# An antibody Fv against a Marinagarivorans glutaredoxin family protein

The starting design was an antibody Fv that sat across a loop, a strand and the neighboring helices of a glutaredoxin family protein from Marinagarivorans. All structures and outcomes were computed, so every effect on binding is a prediction rather than a measurement.

Target sequence: MIHQWRLYGTLGCHLCKQAQAIIENLRQSFDIQLELFDIACDAQTVAKFGERIPVLENKSNQQMLDWPFDLERLSDWLDPPQVPENKNNVEI

Starting design: VH: EVQLVESGGGLVQPGGSLRLSCAASGFTNSWQVITWVRQAPGKGLEWIGYIYLGTGITYYASWAKSRSTISRDTSKNTVYLQMGSLRAEDMAVYYCARKGWWFVSNSDAWGQGTTVTVSS VL: AIRMTQSPSSFSASTGDRVTITCQASESDEYDLSWYQQKPGKAPKLLIYYANNLYSGVPSRFSGSGSGTDFTLTISSLQPEDFATYYCAQLSDDDDPELVFGGGTKVEIK

Folding the sequences together gives this model.
Amino acid sequence: MIHQWRLYGTLGCHLCKQAQAIIENLRQSFDIQLELFDIACDAQTVAKFGERIPVLENKSNQQMLDWPFDLERLSDWLDPPQVPENKNNVEI
Amino acid sequence: EVQLVESGGGLVQPGGSLRLSCAASGFTNSWQVITWVRQAPGKGLEWIGYIYLGTGITYYASWAKSRSTISRDTSKNTVYLQMGSLRAEDMAVYYCARKGWWFVSNSDAWGQGTTVTVSS
Amino acid sequence: AIRMTQSPSSFSASTGDRVTITCQASESDEYDLSWYQQKPGKAPKLLIYYANNLYSGVPSRFSGSGSGTDFTLTISSLQPEDFATYYCAQLSDDDDPELVFGGGTKVEIK
Repeated sequence: MIHQWRLYGTLGCHLCKQAQAIIENLRQSFDIQLELFDIACDAQTVAKFGERIPVLENKSNQQMLDWPFDLERLSDWLDPPQVPENKNNVEI
Repeated sequence: EVQLVESGGGLVQPGGSLRLSCAASGFTNSWQVITWVRQAPGKGLEWIGYIYLGTGITYYASWAKSRSTISRDTSKNTVYLQMGSLRAEDMAVYYCARKGWWFVSNSDAWGQGTTVTVSS
Repeated sequence: AIRMTQSPSSFSASTGDRVTITCQASESDEYDLSWYQQKPGKAPKLLIYYANNLYSGVPSRFSGSGSGTDFTLTISSLQPEDFATYYCAQLSDDDDPELVFGGGTKVEIK
């Protein structure tokens, strides 16, 4: 399954770099398409996220996850609710 | 296709100033970040600063802050570099480039450069 | 501010040689190092980003490796069009984010 996520952040944000590193570790085991959105590109996005970054969005269901988050919290997004043929094959 | 064209180079005197233009085309949105980089004859690449086209937010190299201004004209998709108090070490080819993503040091589209010569 | 040390500054090589260029950062940044190629009178061209990702249209003989402070550009079999100067670059994540280039490595025909 291909997971489509967006990470909101900007230059000079040390926590944003940490968030990206966590996601890059997950991409070693999961098919994640990560869009990096620099909030400094858009004034409305700065207003919405400027004090919240890093923020991760799951684009499939529009859930938002504010920092802090770790591998354990993100793994809930990676488990499909159902395996089409055999649920026992989805064990981690 | 993204294209960047620098202009405004030429001969300047020490203590003078330069004003360079970077005309951009082929952008599909205003979410672009433009960088200025220079290269003195026979020397390496030296970063000057960034500008966000959509907001006008800028970052400068420490050495450039006191005498440089990067600005934009969104109606023309054009970025400017103004630098004062010019010295011999400012003689260089000046490039503009599109910066990639915010954590990434990748500049993936470059202009051909414009040459600034500083005379005695 | 971050410093980037490239080595060697220059060397001579023959077509078909395996070429290795190194870049050392004064501070660790495991995900952000880019490599550029520059030919005389031309603007730089991006080769590699995020240490080991090949930019679109770049021949597969180019590869990047390394992490932390030590990074390597490899050309597996040098071609005539590869005689050029190569630069590494990294974005500093200090209080003032800065793009910092290495000093360059000139690859010359033997």

Numbering is sequential along each chain. Binder residues carry the prefix VH or VL, and unprefixed residues belong to the target.

VH Y50, VH Y52, VH Y59, VL L91 and VL P97 gathered around the loop residue L11, and VH Y52 also hydrogen-bonded to D38. In CDR-H3, VH W101 and VH W102 covered the strand at L36 and F37, while VH F103 lay against C16, K17 and Q20. VL D29 and VL D93 formed salt bridges with K17.

## The L11 loop and the K17 helix

VH Y59R was predicted to bind worse than the starting design. The CDR-H2 tyrosine had rested against L11, and with arginine the complex could not be modeled reliably. A flexible, charged side chain was probably a poor partner for leucine.

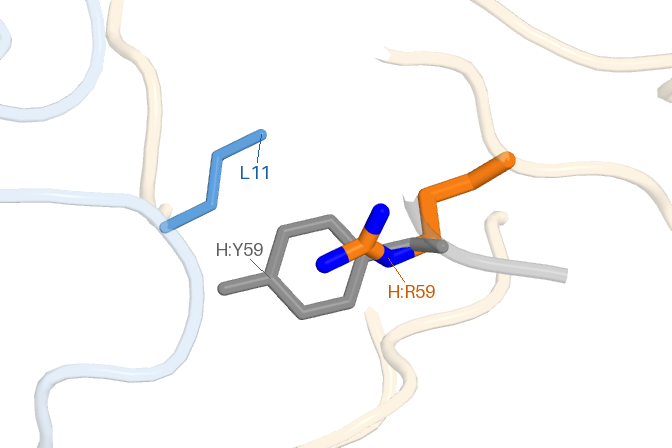
VH Y59R beside L11, with the old side chain gray, the new one orange and target residues blue. Dashes in these pictures mark polar contacts in a single prediction; the description keeps to bonds found in a majority of the models.

VL D29Y was predicted to be tolerated, with no appreciable change. The CDR-L1 salt bridge to K17 gave way to a glancing tyrosine contact, suggesting that this charge pair contributed little. The starting design was retained.

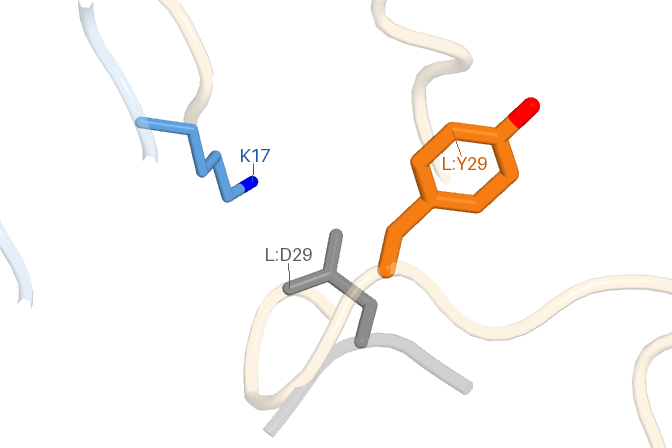
VL D29Y beside K17.

## CDR-H3 and the surrounding loops

VH W101M was superior by the score and became the best design so far. Tryptophan had lain on L36 and F37, whereas methionine only grazed L36 and D38. The slimmer side chain may have let the loop settle differently, since VH F103 now reached L7, G9, T10 and L36, and VH W102 kept only L36.

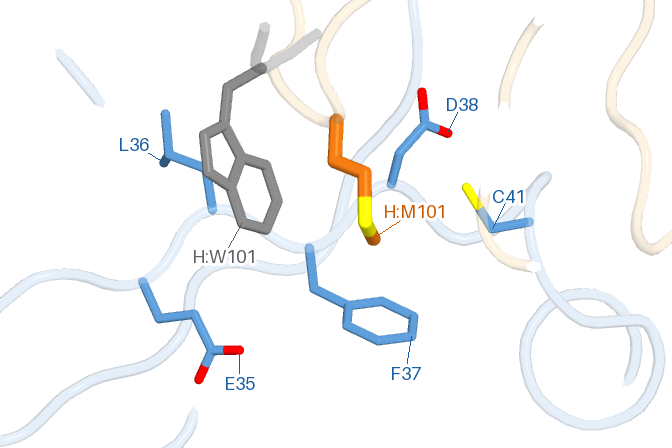
VH W101M with E35, L36, F37, D38 and C41.

The candidate VH Y52L + VH I57V + VH F103S + VL D29W was predicted to bind far worse than the best design so far. It had no dependable pose. The replacements removed the hydroxyl bonded to D38, trimmed a contact with A40, took away the ring lying on L7, G9 and T10, and eliminated a salt bridge to K17. Their separate costs could not be distinguished.

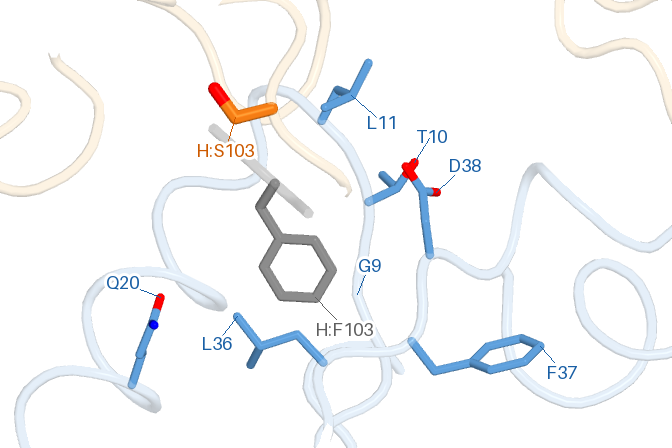
VH F103S, laid onto the earlier pose, with G9, T10, L11 and L36–D38.

VH W102Q was predicted to be strongly advantageous and was carried forward with VH W101M. Glutamine leaned on L36 as tryptophan had, and VL Y50 gained a contact with the helix residue E24. A smaller, polar residue may have suited the strand and let the light chain engage more closely.

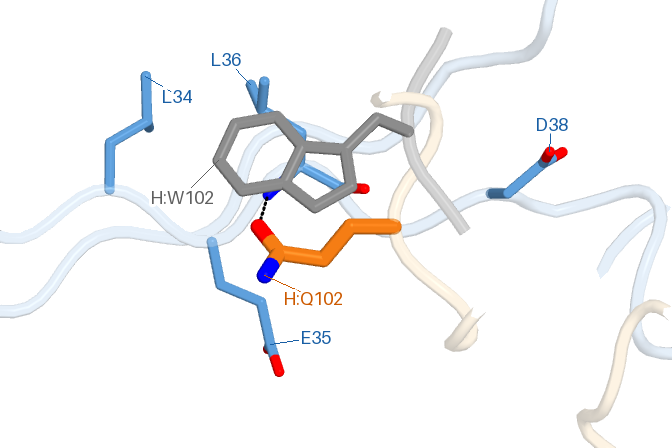
VH W102Q with L34, E35, L36 and D38.

VH S30Q + VH T55L + VH Y59T + VL Y31L was far inferior by the score. No reliable pose emerged. VH T55 had hydrogen-bonded to the A40 backbone and touched D42 and A43, and a leucine side chain cannot make such a bond. VH S30 had only brushed C41, and neither tyrosine had a persistent contact at this stage. The lost bond was a plausible cause, but it was not isolated.

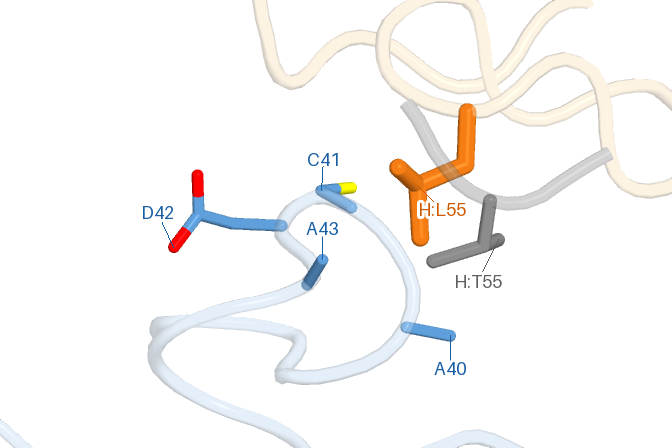
VH T55L with A40, C41, D42 and A43.

## CDR-H2 and the D38–V46 segment

On its own, VH Y52L was predicted to be severely damaging. The tyrosine had hydrogen-bonded to D38 while resting on D38, A40 and C41, and the leucine variant could not be placed with confidence. Hydrophobic bulk apparently could not substitute for a flat ring tipped with a hydroxyl.

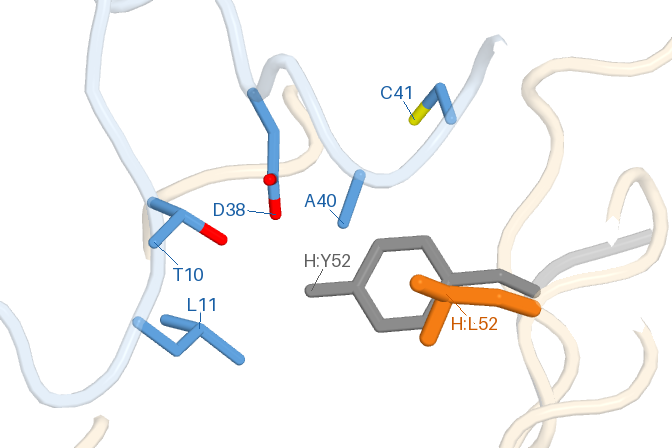
VH Y52L, laid onto the earlier pose, with T10, L11, D38, A40 and C41.

Predicted binding was far worse for VH Y52D + VH G54R + VH F103Y + VL P97L. Its pose was also uncertain. Aspartate replaced the D38 hydrogen-bond partner with a like charge, and arginine added bulk near C41. The new tyrosine brought a hydroxyl to the site between L7–T10 and L36–D38, while leucine replaced a proline that had touched L11 and G12. Losing VH Y52 might have been sufficient, so the other replacements could not be judged.

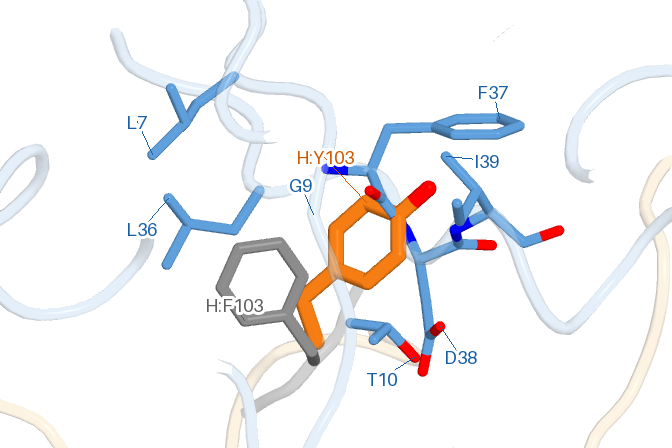
VH F103Y, laid onto the earlier pose, with L7, G9, T10 and L36–I39.

VH G54Y was predicted to bind far worse than the best design so far. Like glycine, the tyrosine made only marginal contact with C41. VH Y52 gained L11 and VH T55 lost A43, but these shifts did not explain so large a decline.

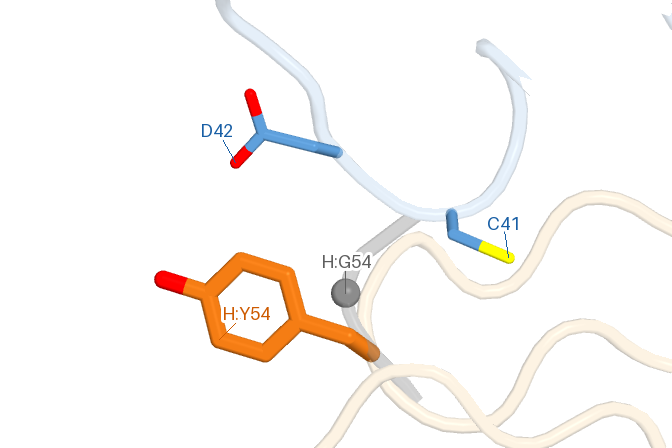
VH G54Y with C41 and D42.

The combination VH Q32P + VH G54Y + VL E30Y + VL D95G was far superior by the score, and all four replacements were carried forward. VH Y54 now lay on D42, A43 and V46. VH position 32 still had no lasting contact, VL position 30 still skimmed A21, and VL G95 came lightly against G12 and H14.

Elsewhere, VH Y52 added hydrogen bonds to T10 and the L11 backbone. VH W31 exchanged its packing on F37 and C41 for a backbone hydrogen bond with C41, and VH T55 lost its bond to A40. Because VH G54Y alone had been predicted to be damaging, its effect evidently depended on the accompanying changes. Altered loop shapes may have made room for the ring, but no single replacement could be credited.

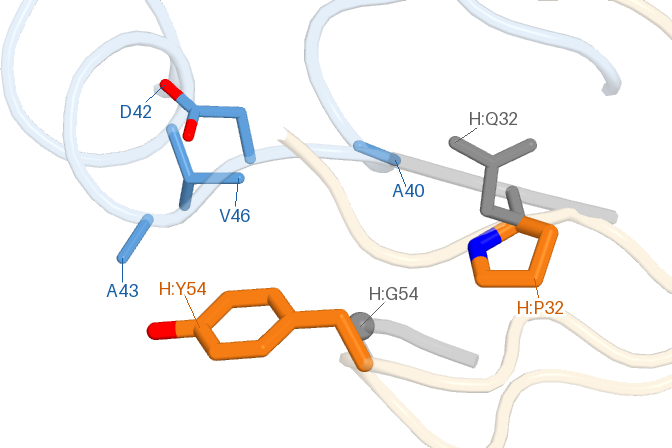
VH G54Y and VH Q32P with A40, D42, A43 and V46, the old binder laid onto the new pose.

## CDR-L1 and the E24 helix face

VL Y31S was about level by the score and was not adopted. The tyrosine had come to rest on E24, whereas serine only brushed E24 and R27. The ring therefore seemed dispensable.

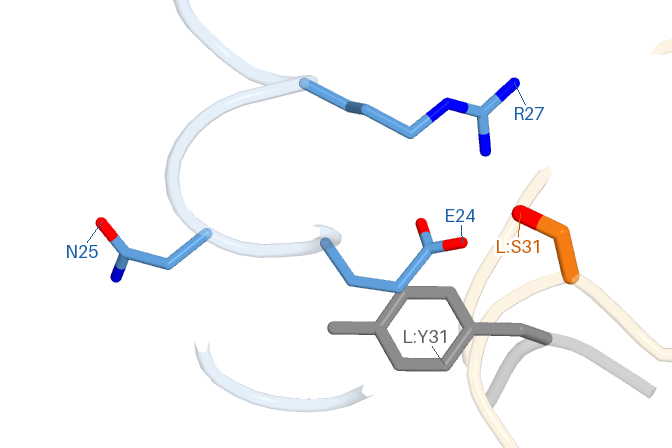
VL Y31S with E24, N25 and R27.

VL Y31D was predicted to be highly damaging. Aspartate held no stable contact, and VL Y50 also lost its packing on E24, although VL Y30 gained K17. Since the similarly small serine had been tolerated, repulsion from E24 was a likelier cause than loss of size.

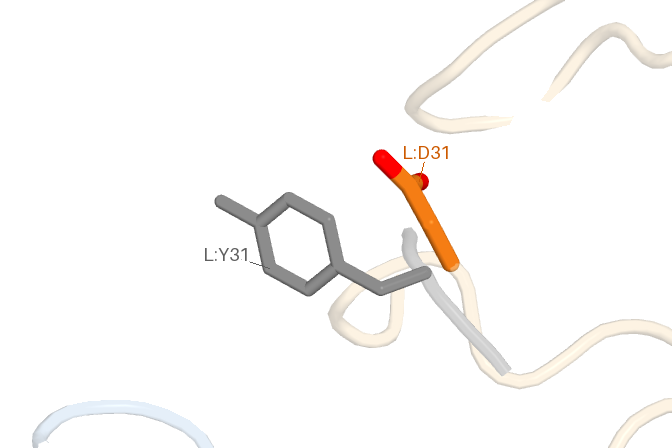
VL Y31D, with the old binder laid onto the new pose and no target residue near enough to be drawn.

## The central strands and their borders

VH F103L was inferior by the score. Leucine kept the backbone hydrogen bond to L36 and most of the phenylalanine's contacts, but did not reach L7. VH Q102 lost its bond to the L36 backbone and VH V104 left L36, while VH M101 gained F37. The longer, flat ring probably filled the site better and steadied its neighbors.

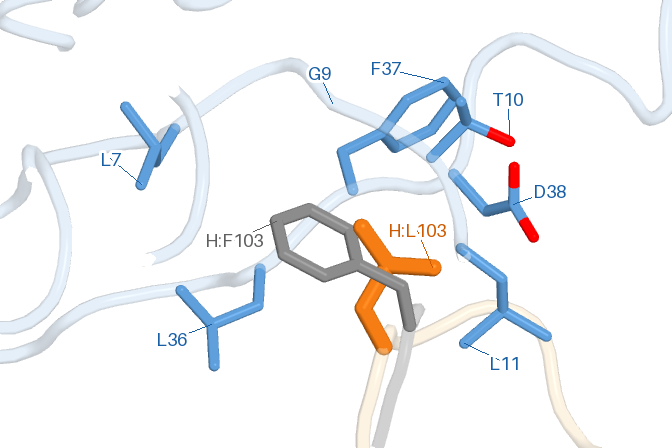
VH F103L with L7, G9–L11 and L36–D38.

The candidate VH Y50D + VH Y59I + VL Y50H + VL G95K was predicted to bind far worse. Modeling gave no trustworthy pose. VH Y50 had rested on L11, and VH Y59 had touched L11 and G12 while hydrogen-bonding to the L11 backbone. VL Y50 had bonded to Q20 and E24 and lain against E24 and L36. Removing these tyrosines and adding a lysine near G12 and H14 disturbed several sites, so no one cause could be assigned.

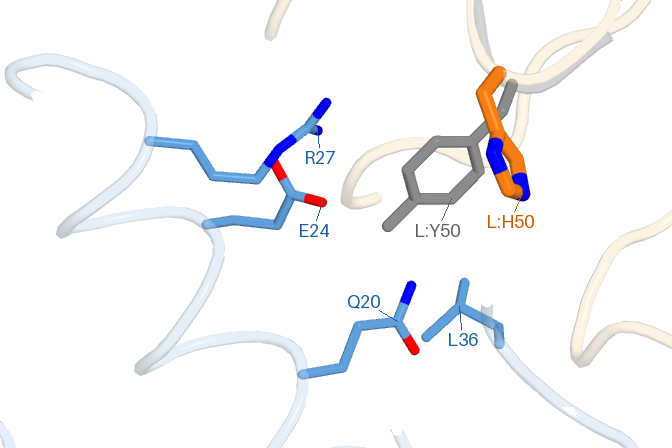
VL Y50H, laid onto the earlier pose, with Q20, E24, R27 and L36.

With VH T55E, predicted binding was worse. A faint contact with A40 became a faint one with V46. VH Y52 lost C41, VH Y54 lost V46, and VH Q102 lost its bond to the L36 backbone. Gains included a salt bridge from VH K99 to D38 and light-chain contacts with K17 and Q20. A longer, acidic side chain near D42 may have unsettled CDR-H2.

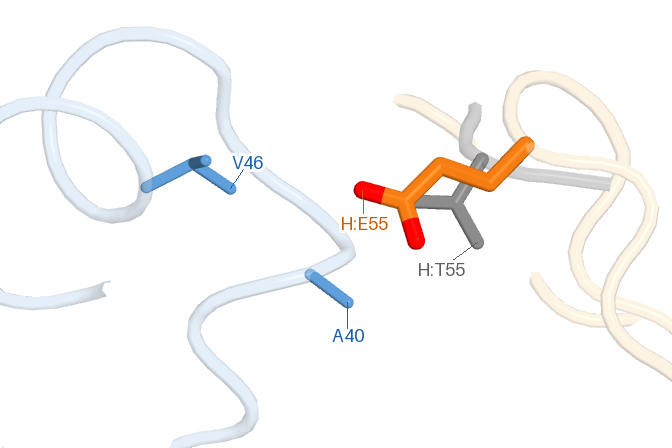
VH T55E with A40 and V46.

VH Y52G was far inferior by the score. Glycine retained neither the hydrogen bonds to T10, D38 and the L11 backbone nor the packing on L11, D38, A40 and C41. VH K99 engaged L11 and formed a salt bridge with D38, and VH M101 reached F37, but these apparently could not compensate.

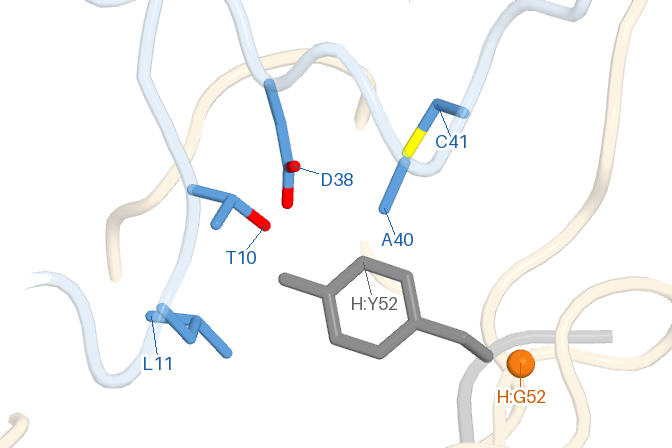
VH Y52G with T10, L11, D38, A40 and C41.

## The resulting interface

The best design overall carried VH Q32P + VH G54Y + VH W101M + VH W102Q + VL E30Y + VL D95G. It was predicted to bind far better than the starting design, and its interface was modeled with confidence.

Final design: VH: EVQLVESGGGLVQPGGSLRLSCAASGFTNSWPVITWVRQAPGKGLEWIGYIYLYTGITYYASWAKSRSTISRDTSKNTVYLQMGSLRAEDMAVYYCARKGMQFVSNSDAWGQGTTVTVSS VL: AIRMTQSPSSFSASTGDRVTITCQASESDYYDLSWYQQKPGKAPKLLIYYANNLYSGVPSRFSGSGSGTDFTLTISSLQPEDFATYYCAQLSDDGDPELVFGGGTKVEIK

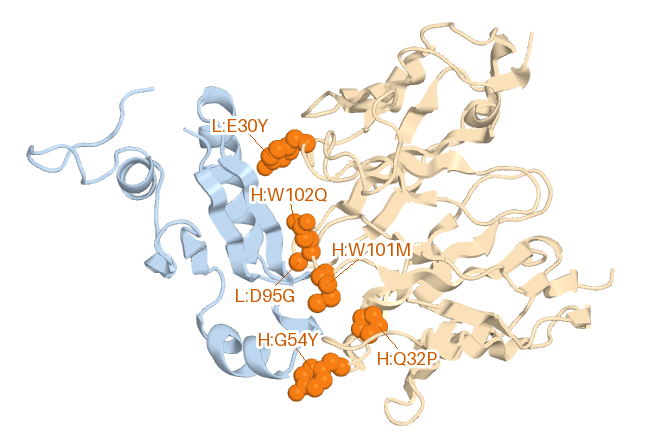
The whole complex, with the target pale blue, the binder pale orange and side chains that differ from the start shown as orange spheres.

The predictions favored tyrosine at VH 52, linking T10, L11 and D38, and phenylalanine at VH 103, spanning L7–L11 and L36–D38. Methionine at VH 101 and glutamine at VH 102 were preferred to tryptophan, in a loop that hydrogen-bonded to the backbone at L36 and D38. Tyrosines at VH 50 and VH 59 covered L11, and VL Y50 engaged Q20 and E24, although VH Y50 and VL Y50 were never varied alone. Tyrosine at VH 54 was favored only alongside its companion replacements.

The K17 salt bridge from VL 29 and the ring at VL 31 appeared optional where tested. The predictions argued against shrinking VH Y52 or VH F103, placing arginine at VH 59, and introducing acidic side chains at VL 31 or VH 55, near the target's own acidic residues.